Designing a helical binder for a Nitrosomonas CheW-like domain

How can a small helical protein cover a greasy surface and also get along with the charges beside it? This site, on a CheW-like domain-containing protein from Nitrosomonas, mixes hydrophobic side chains, exposed backbone and acidic residues. Every structure and outcome described here is computed rather than measured.

The target sequence is: MYAGWGYSLVLTAQSGQNIQKTSSTIPVLGITVNEERWLIPMRDIKEILLVPSITPVFLTQPWFLGVVNIRGIIYGVSDLNAYLNKEPVNINVKTRIFLLASYLGTGYALLAENMLGIRDLTEFTLQSDSKDQQPVVAAQYQDRQNRYWRMLNLPALMQLDSFLDVSR

The starting binder, 67 residues long, is: MSKKEEKIYKILEKIFSTMIRLFFAINALINNRKSGNEEKIKSRKKEIKELADELMELFKELKEALQ

Here is the predicted structure of the unmutated complex.
């Protein structure tokens, strides 16, 4: 059994094994930020959780909601809408946080406005002429319904002092 | 609650805030080192030192308030 998945619509006539490499998946999470559609690569997400009780921390930025303890690890929860100068997320029973993968940094979580489900990036078409120059936007895509999506650049976000500076 | 107890709890709240801000300043330093930006690294180290000094002063205030 070979490791890894390959997906290609251009199939070779080789027996068995090469034909079996007709698919691949690149899982992405769909979310909204101020009702706009964003994608997050699933490799950047450690875990998705119901919003636990958040302990506020004063003398921090208004978009920094506070801290939570997840199985003994302290995570800072930031409201992505508020950080981007949009309407703060209204926390309810459907609201989720996602923990950032450890390679991005220790103890970071984001509050998602709405979760739109896990999608396969191969269902999207990359927009090669995007004019969006925001460092937190890695790329723009269209889905099969011609709706526009922004790919969130979490590596870039984790290099911004405006995000890393939680003290007010 | 007494005035003494209120003062102690306010100091403890400040200690908690300062510890959390120090924790994230250290995490930020680690990320700054990945980029190699020496100016950001130097500035972050100064912030960390200032937060550590603040924490030391708050513990001194706590000891005094517990007398």
């Amino acid at each position: 059994m070979y490791a890894g998945w390959g997906y290609s619509l251009v199939l070779t006539a080789q027996s068995g094994q090469n034909i079996q490499k007709t698919s691949s998946t690149i899982p992405v999470l769909g979310i909204t930020v101020n009702e706009e559609r964003w994608l997050i690569p699933m490799r950047d997400i450690k875990e998705i959780l119901l919003v636990p009780s958040i302990t506020p921390v004063f003398l921090t930025q208004p978009w920094f909601l506070g801290v939570v303890n997840i199985r003994g690890i302290i995570y800072g929860v930031s409201d992505l809408n508020a950080y981007l100068n949009k309407e703060p997320v209204n926390i309810n029973v459907k609201t989720r946080i996602f923990l950032l993968a450890s390679y991005l940094g220790t103890g970071y979580a984001l509050l998602a406005e709405n979760m739109l489900g896990i999608r396969d990036l191969t269902e999207f078409t990359l927009q090669s002429d995007s004019k969006d120059q925001q460092p937190v936007v890695a790329a723009q895509y269209q889905d099969r319904q011609n709706r526009y999506w922004r790919m969130l650049n979490l590596p870039a976000l984790m290099q911004l002092d405006s995000f890393l500076d939680v003290s007010r | 609650m007494s005035k003494k107890e209120e003062k102690i709890y306010k100091i403890l709240e400040k200690i908690f805030s300062t510890m959390i801000r120090l924790f994230f300043a250290i995490n930020a330093l680690i990320n700054n080192r990945k980029s190699g930006n020496e100016e950001k690294i130097k500035s972050r180290k100064k912030e960390i030192k200032e937060l550590a000094d603040e924490l030391m002063e708050l513990f001194k205030e706590l000891k005094e308030a517990l007398q």

The binder's first helix lies along the site, and its second approaches the target's Asp161 and Asp165. Each mutant is compared with the parent sequence, meaning the best design so far, and its edits carry forward only if it ranks higher.

Consider Arg21Met/Ser35Thr. Binder Arg21 rests on target Leu59, Thr60 and Ser167, while Ser35 grazes Gln159. Do the edits raise, lower or preserve binding?

Prediction: They lower it sharply. Met21 loses Thr60, Thr35 still only grazes Gln159, and binder Asn32 loses its hydrogen bond to Asp161. Either edit could be responsible.

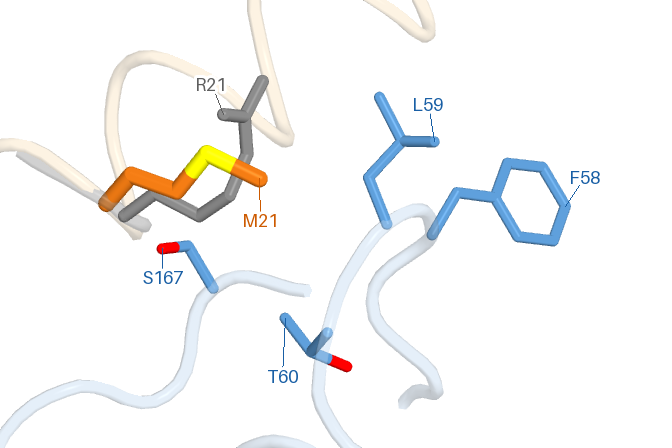
Arg21Met near target Leu59, Thr60 and Ser167, with the old side chain gray, the new one orange and target residues blue. Dashes in these pictures mark polar contacts in a single prediction; the discussion ignores those that don't recur across predictions.

Could Ser43Lys/Glu50Asp give the binder a tighter hold? Both positions lie in the second helix, without steady target contact.

Prediction: Yes, a tighter hold, and this mutant becomes the parent sequence. Neither new residue makes steady contact, so contacts do not explain the gain. Extra positive charge near the target's aspartates may help.

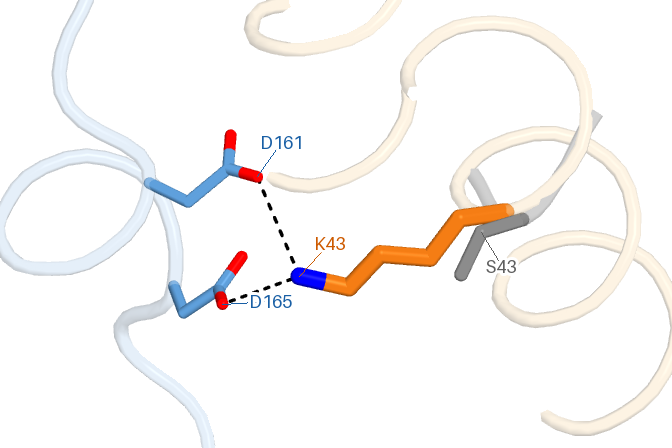
Ser43Lys with target Asp161 and Asp165.

Rank Ala28Val/Lys43Gln against the parent sequence. Binder Ala28 sits against target Leu164, and Lys43 has no steady partner. Which binds more strongly?

Prediction: The parent sequence does. Val28 reaches Asp165 as well as Leu164, and Gln43 has no steady partner. The binder gains some contacts elsewhere, but loses Phe23's contact with Ile74 and the hydrogen bonds from Asn31 and Lys34 to target backbone. Added bulk may shift the helix, though the lost charge could also matter.

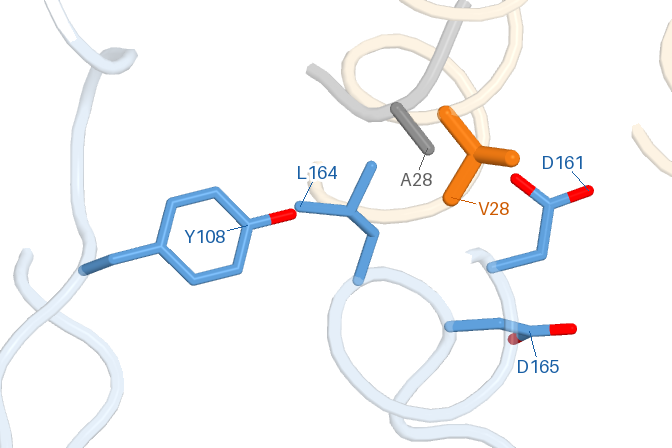
Ala28Val with target Tyr108, Asp161, Leu164 and Asp165.

Consider Phe24Leu/Asn31Asp. Binder Phe24 nestles among target Phe64, Gly76, Tyr108 and Val166, and Asn31 hydrogen-bonds to the backbone of Met158. Does binding rise, fall or hold?

Prediction: It falls steeply, and the mutant cannot be placed reliably on the target. Leucine may fit the pocket poorly, or aspartate may be unwelcome beside a backbone carbonyl.

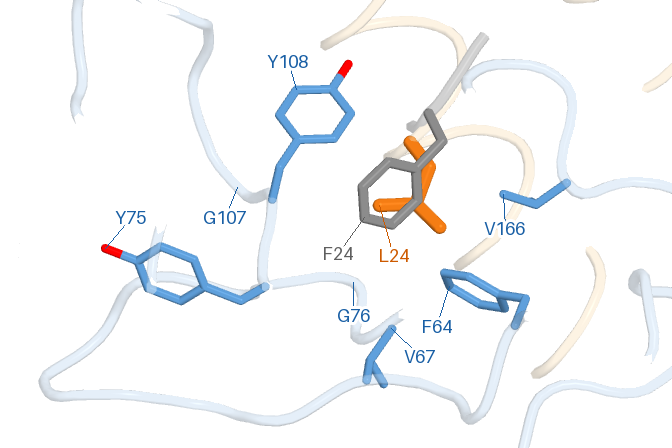
Phe24Leu with target Phe64, Gly76, Tyr108 and Val166.

Could Ala28Thr/Arg44Glu tighten the hold? Binder Ala28 touches target Leu164, and Arg44 now forms salt bridges with Asp161 and Asp165.

Prediction: No, the hold is far looser, with no trustworthy bound arrangement. Glutamate would face like charges and threonine might crowd Leu164, but their effects cannot be separated.

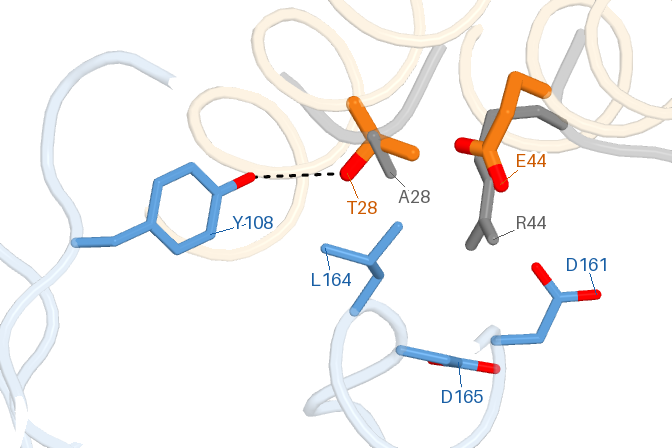
Ala28Thr/Arg44Glu with target Tyr108, Asp161, Leu164 and Asp165.

Rank Phe24Trp/Arg44Glu against the parent sequence, where Phe24 occupies the pocket by target Phe64 and Tyr108, and Arg44 pairs with the aspartates. Which binds more strongly?

Prediction: The parent sequence, by a wide margin. The mutant's placement is uncertain. Tryptophan may be too large, but the charge reversal could account for the loss by itself.

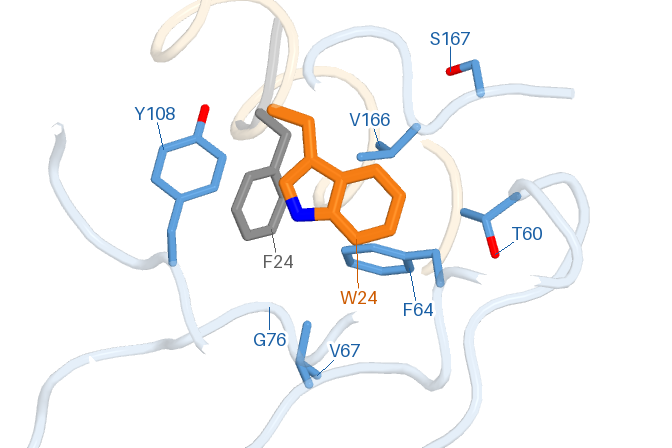
Phe24Trp laid onto the earlier design's pose, with target Phe64, Gly76, Tyr108 and Val166.

Consider Asn32Tyr/Glu47Lys. Binder Asn32 now only brushes target Asp161 and Leu164, while Glu47 sits near the like charge of Asp165. Is binding raised, lowered or preserved?

Prediction: It is raised, and both edits join the parent sequence. Tyr32 lies against Gln159, Asp161 and Leu164, hydrogen-bonding to both the backbone and side chain of Asp161. Lys47 only skims Asp165 and Ser167, and binder Ser35 gains a hydrogen bond to Gln159. Broader coverage and relief of repulsion are both plausible contributors.

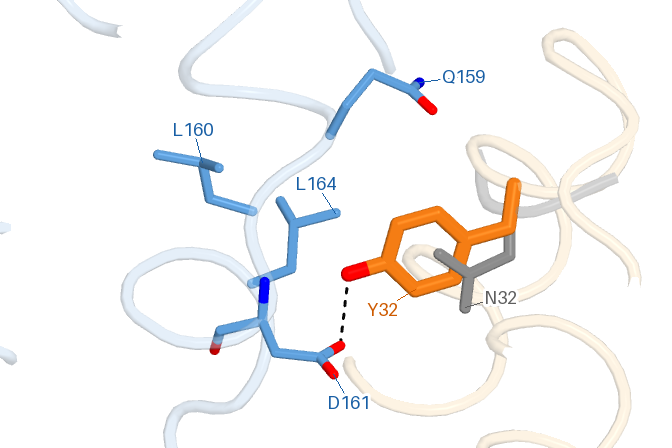
Asn32Tyr with target Gln159, Leu160, Asp161 and Leu164.

Could Phe24Met give a tighter hold? The binder's ring touches target Phe64, Gly76, Tyr108 and Val166.

Prediction: No, the hold stays similar, and phenylalanine remains. Met24 meets the same residues, and the backbone of binder Ala28 gains a hydrogen bond to Tyr108. A flexible hydrophobic chain can apparently stand in for the ring.

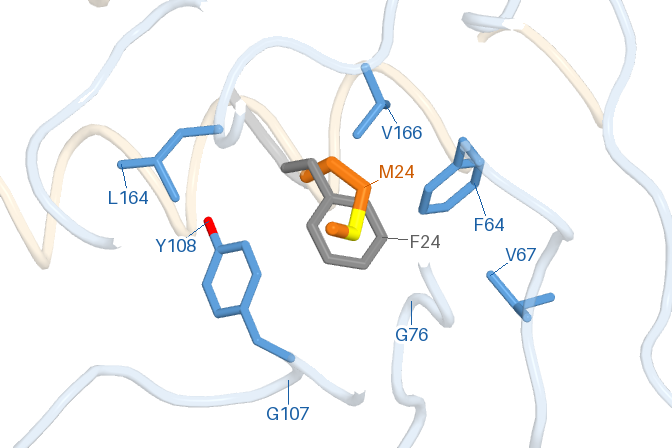
Phe24Met with target Phe64, Gly76, Tyr108 and Val166.

Rank Ile20Ala against the parent sequence. Binder Ile20, in the first helix, leans on target Val57 and Val67. Which binds more strongly?

Prediction: The parent sequence, by far. Ala20 keeps Val57 but cannot reach Val67, and a new contact from binder Phe24 to Val67 does not compensate. This lone edit suggests that the valines need a substantial hydrophobic partner.

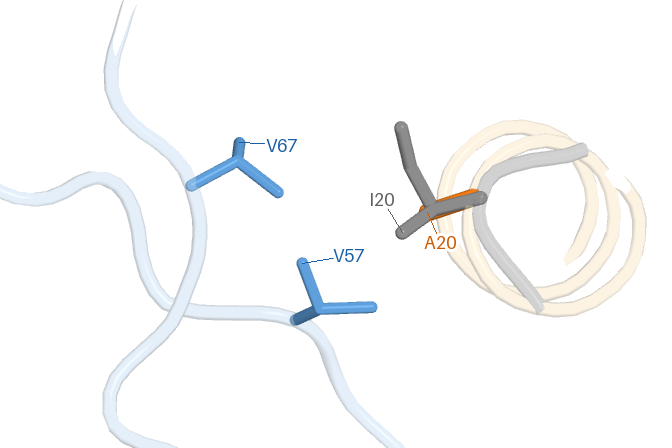
Ile20Ala with target Val57 and Val67.

Consider Phe24Ala/Ser35Thr. Binder Phe24 fills its hydrophobic pocket, and Ser35 hydrogen-bonds to target Gln159. Do the edits raise, lower or preserve binding?

Prediction: They lower it greatly. Ala24 makes only glancing contact with Tyr108, Leu164 and Val166, while Thr35 keeps the hydrogen bond and presses against Gln159. The emptied pocket is the likelier cause, although Ser35Thr also appeared in an earlier large loss.

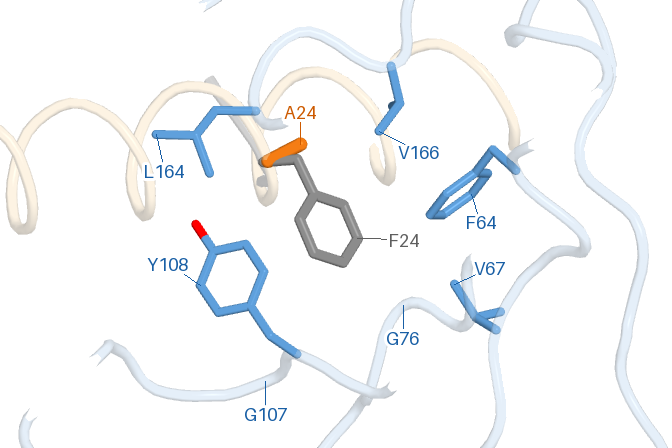
Phe24Ala with target Phe64, Tyr108, Leu164 and Val166.

Could Ser17Asp/Arg21Glu strengthen the grip? Binder Ser17 touches target Phe58 and hydrogen-bonds to its backbone, while Arg21 lies across Leu59, Thr60 and Ser167.

Prediction: No, the grip is much looser. Asp17 touches Val57 and Phe58 without that hydrogen bond, Glu21 scarcely reaches Leu59 and Ser167, and binder Phe24 loses Val166. New bonds from Lys47 to Asp165 and Ser167 do not rescue it. Carboxylates probably pay a price for shedding water against this largely nonpolar loop.

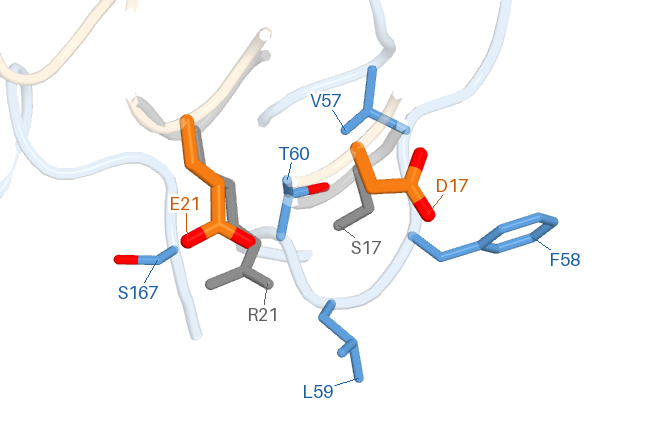
Ser17Asp/Arg21Glu with target Val57, Phe58, Leu59, Thr60 and Ser167.

Rank Phe16Asn/Arg44Glu against the parent sequence. Binder Phe16 rests on target Thr55, and Arg44 bridges Asp161 and Asp165. Which binds more strongly?

Prediction: The parent sequence is much stronger. Asn16 has no steady contact, and Glu44 sits near the like charge of Asp161, although Lys47 picks up a salt bridge to Asp165. Every mutant carrying Arg44Glu fares badly, which points to repulsion, but each carries another edit too.

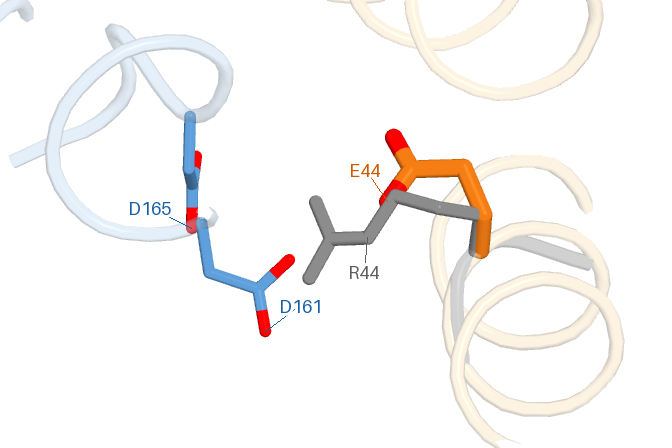
Arg44Glu with target Asp161 and Asp165.

Consider Arg21Leu, which replaces the binder's long, charged side chain on target Leu59, Thr60 and Ser167. Does binding rise, fall or hold?

Prediction: It holds, and arginine stays. Leu21 settles against Val166 and Ser167, while binder Lys47 gains a salt bridge to Asp165 and a hydrogen bond to Ser167. Neither a positive charge here nor contact with Thr60 seems essential, so their loss alone does not explain the earlier Arg21Met/Ser35Thr result.

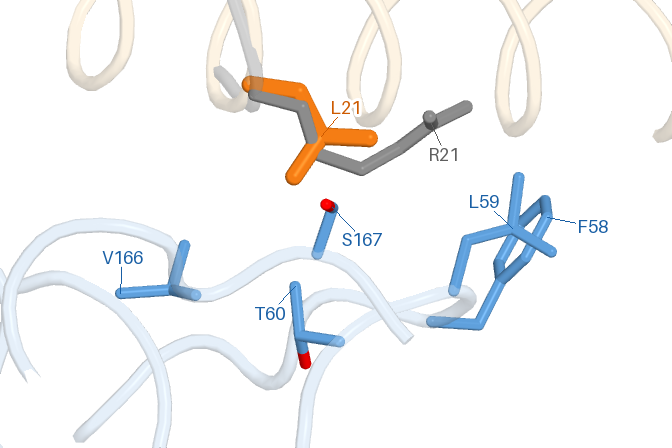
Arg21Leu with target Leu59, Thr60, Val166 and Ser167.

Could Asn31Ile give a tighter hold? Binder Asn31 now hydrogen-bonds to the backbone of target Leu104 and Met158, and its own backbone bonds to Gln159.

Prediction: Yes, a tighter hold, and the edit enters the parent sequence. Ile31 gives up those bonds and tucks against Gly105, Tyr108, Met158 and Leu164. Burying hydrophobic surface is probably worth more here than hydrogen bonds that water can also supply.

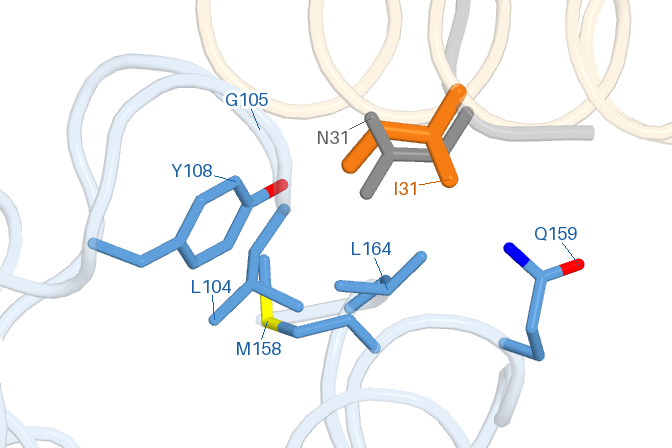
Asn31Ile with target Gly105, Tyr108, Met158 and Leu164.

Rank Phe24Met/Arg44His against the parent sequence, with its Phe24 in the pocket and Arg44 paired with target Asp161 and Asp165. Which binds more strongly?

Prediction: Neither; they look equivalent, and the parent sequence stands. Met24 again keeps the pocket contacts, and His44 hydrogen-bonds to Asp161. Nearby, binder Lys40 replaces Tyr32 in leaning on Asp161 and loses its bond to Gln159. The salt bridges at position 44 seem dispensable when a polar partner remains.

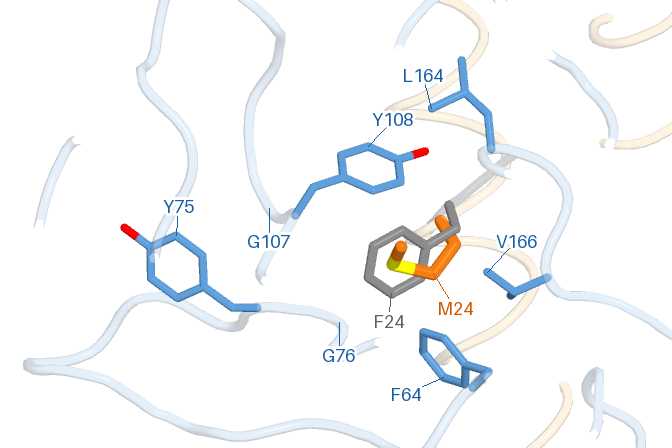
Phe24Met with target Phe64, Gly76, Tyr108 and Val166.

Consider Leu51Phe, at a second-helix position with no steady target contact. Is binding raised, lowered or preserved?

Prediction: It is preserved, and the edit is not kept. Phe51 just brushes target Ser167, and binder Lys40 gains contact with Asp161. The ring probably lies too far out to bury much surface.

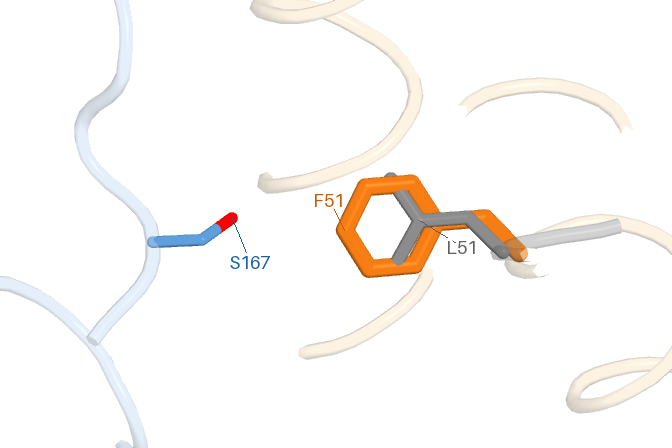
Leu51Phe with target Ser167.

Could Ser17Asp/Met56Val tighten the hold? Binder Ser17 touches target Phe58 and bonds to its backbone, while Met56 has no steady target contact.

Prediction: No, a looser hold. Asp17 keeps the hydrogen bond this time and touches Val57 and Phe58, Val56 makes no steady contact, and binder Arg21 trades packing on Ser167 for a hydrogen bond. Charge beside the nonpolar loop may again be costly, or valine may destabilize the second helix.

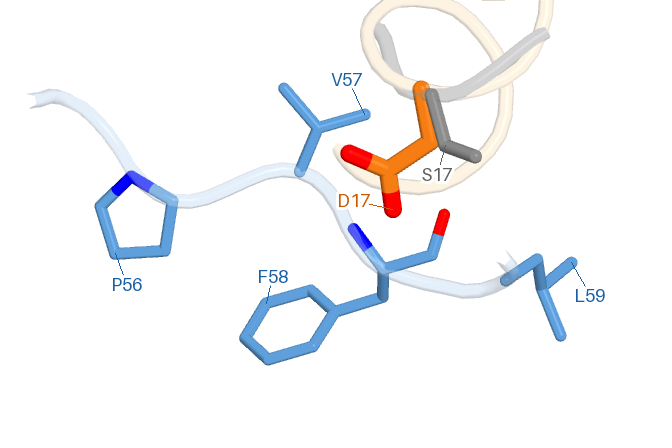
Ser17Asp with target Pro56, Val57, Phe58 and Leu59.

The best design overall carries Asn31Ile/Asn32Tyr/Ser43Lys/Glu47Lys/Glu50Asp. It is predicted to bind far better than the start, with a confidently modelled interface in which Lys43 now forms a salt bridge to target Asp161.

Its sequence is: MSKKEEKIYKILEKIFSTMIRLFFAINALIIYRKSGNEEKIKKRKKKIKDLADELMELFKELKEALQ

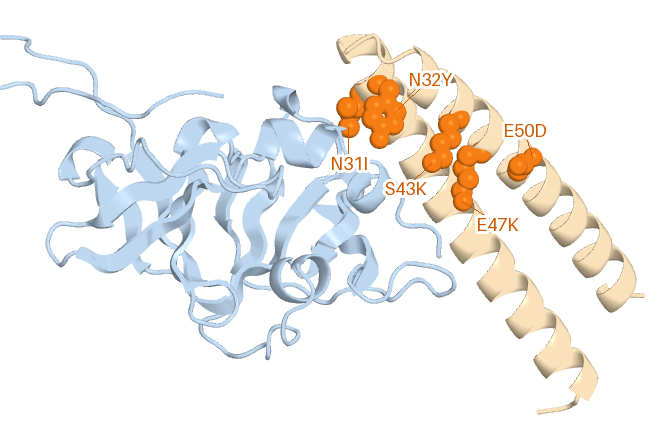
The final complex, with the target pale blue, the binder pale orange and side chains that differ from the start as orange spheres.

What does this target want from a binder? The predictions favor a hydrophobic stripe along the first helix: isoleucine at binder position 20 for target Val57 and Val67, phenylalanine or methionine at 24 for the pocket by Phe64 and Tyr108, and isoleucine at 31 against Met158 and Leu164. Position 21 accepts arginine or leucine. The best design also keeps Phe16 on Thr55, Ser17 bonded to the backbone of Phe58, and a small Ala28 against Leu164.

Toward target Asp161 and Asp165, the predictions favor positive or hydrogen-bonding partners: tyrosine at binder position 32, arginine or histidine at 44, and lysine at 43 and 47, although these were changed only alongside other edits.

The clearest thing to avoid is shrinking Ile20 to alanine. On the less certain evidence of paired edits, the predictions also disfavor alanine, leucine or tryptophan at 24, larger residues at 28, threonine at 35, and acidic side chains at 17, 21, 31 or 44.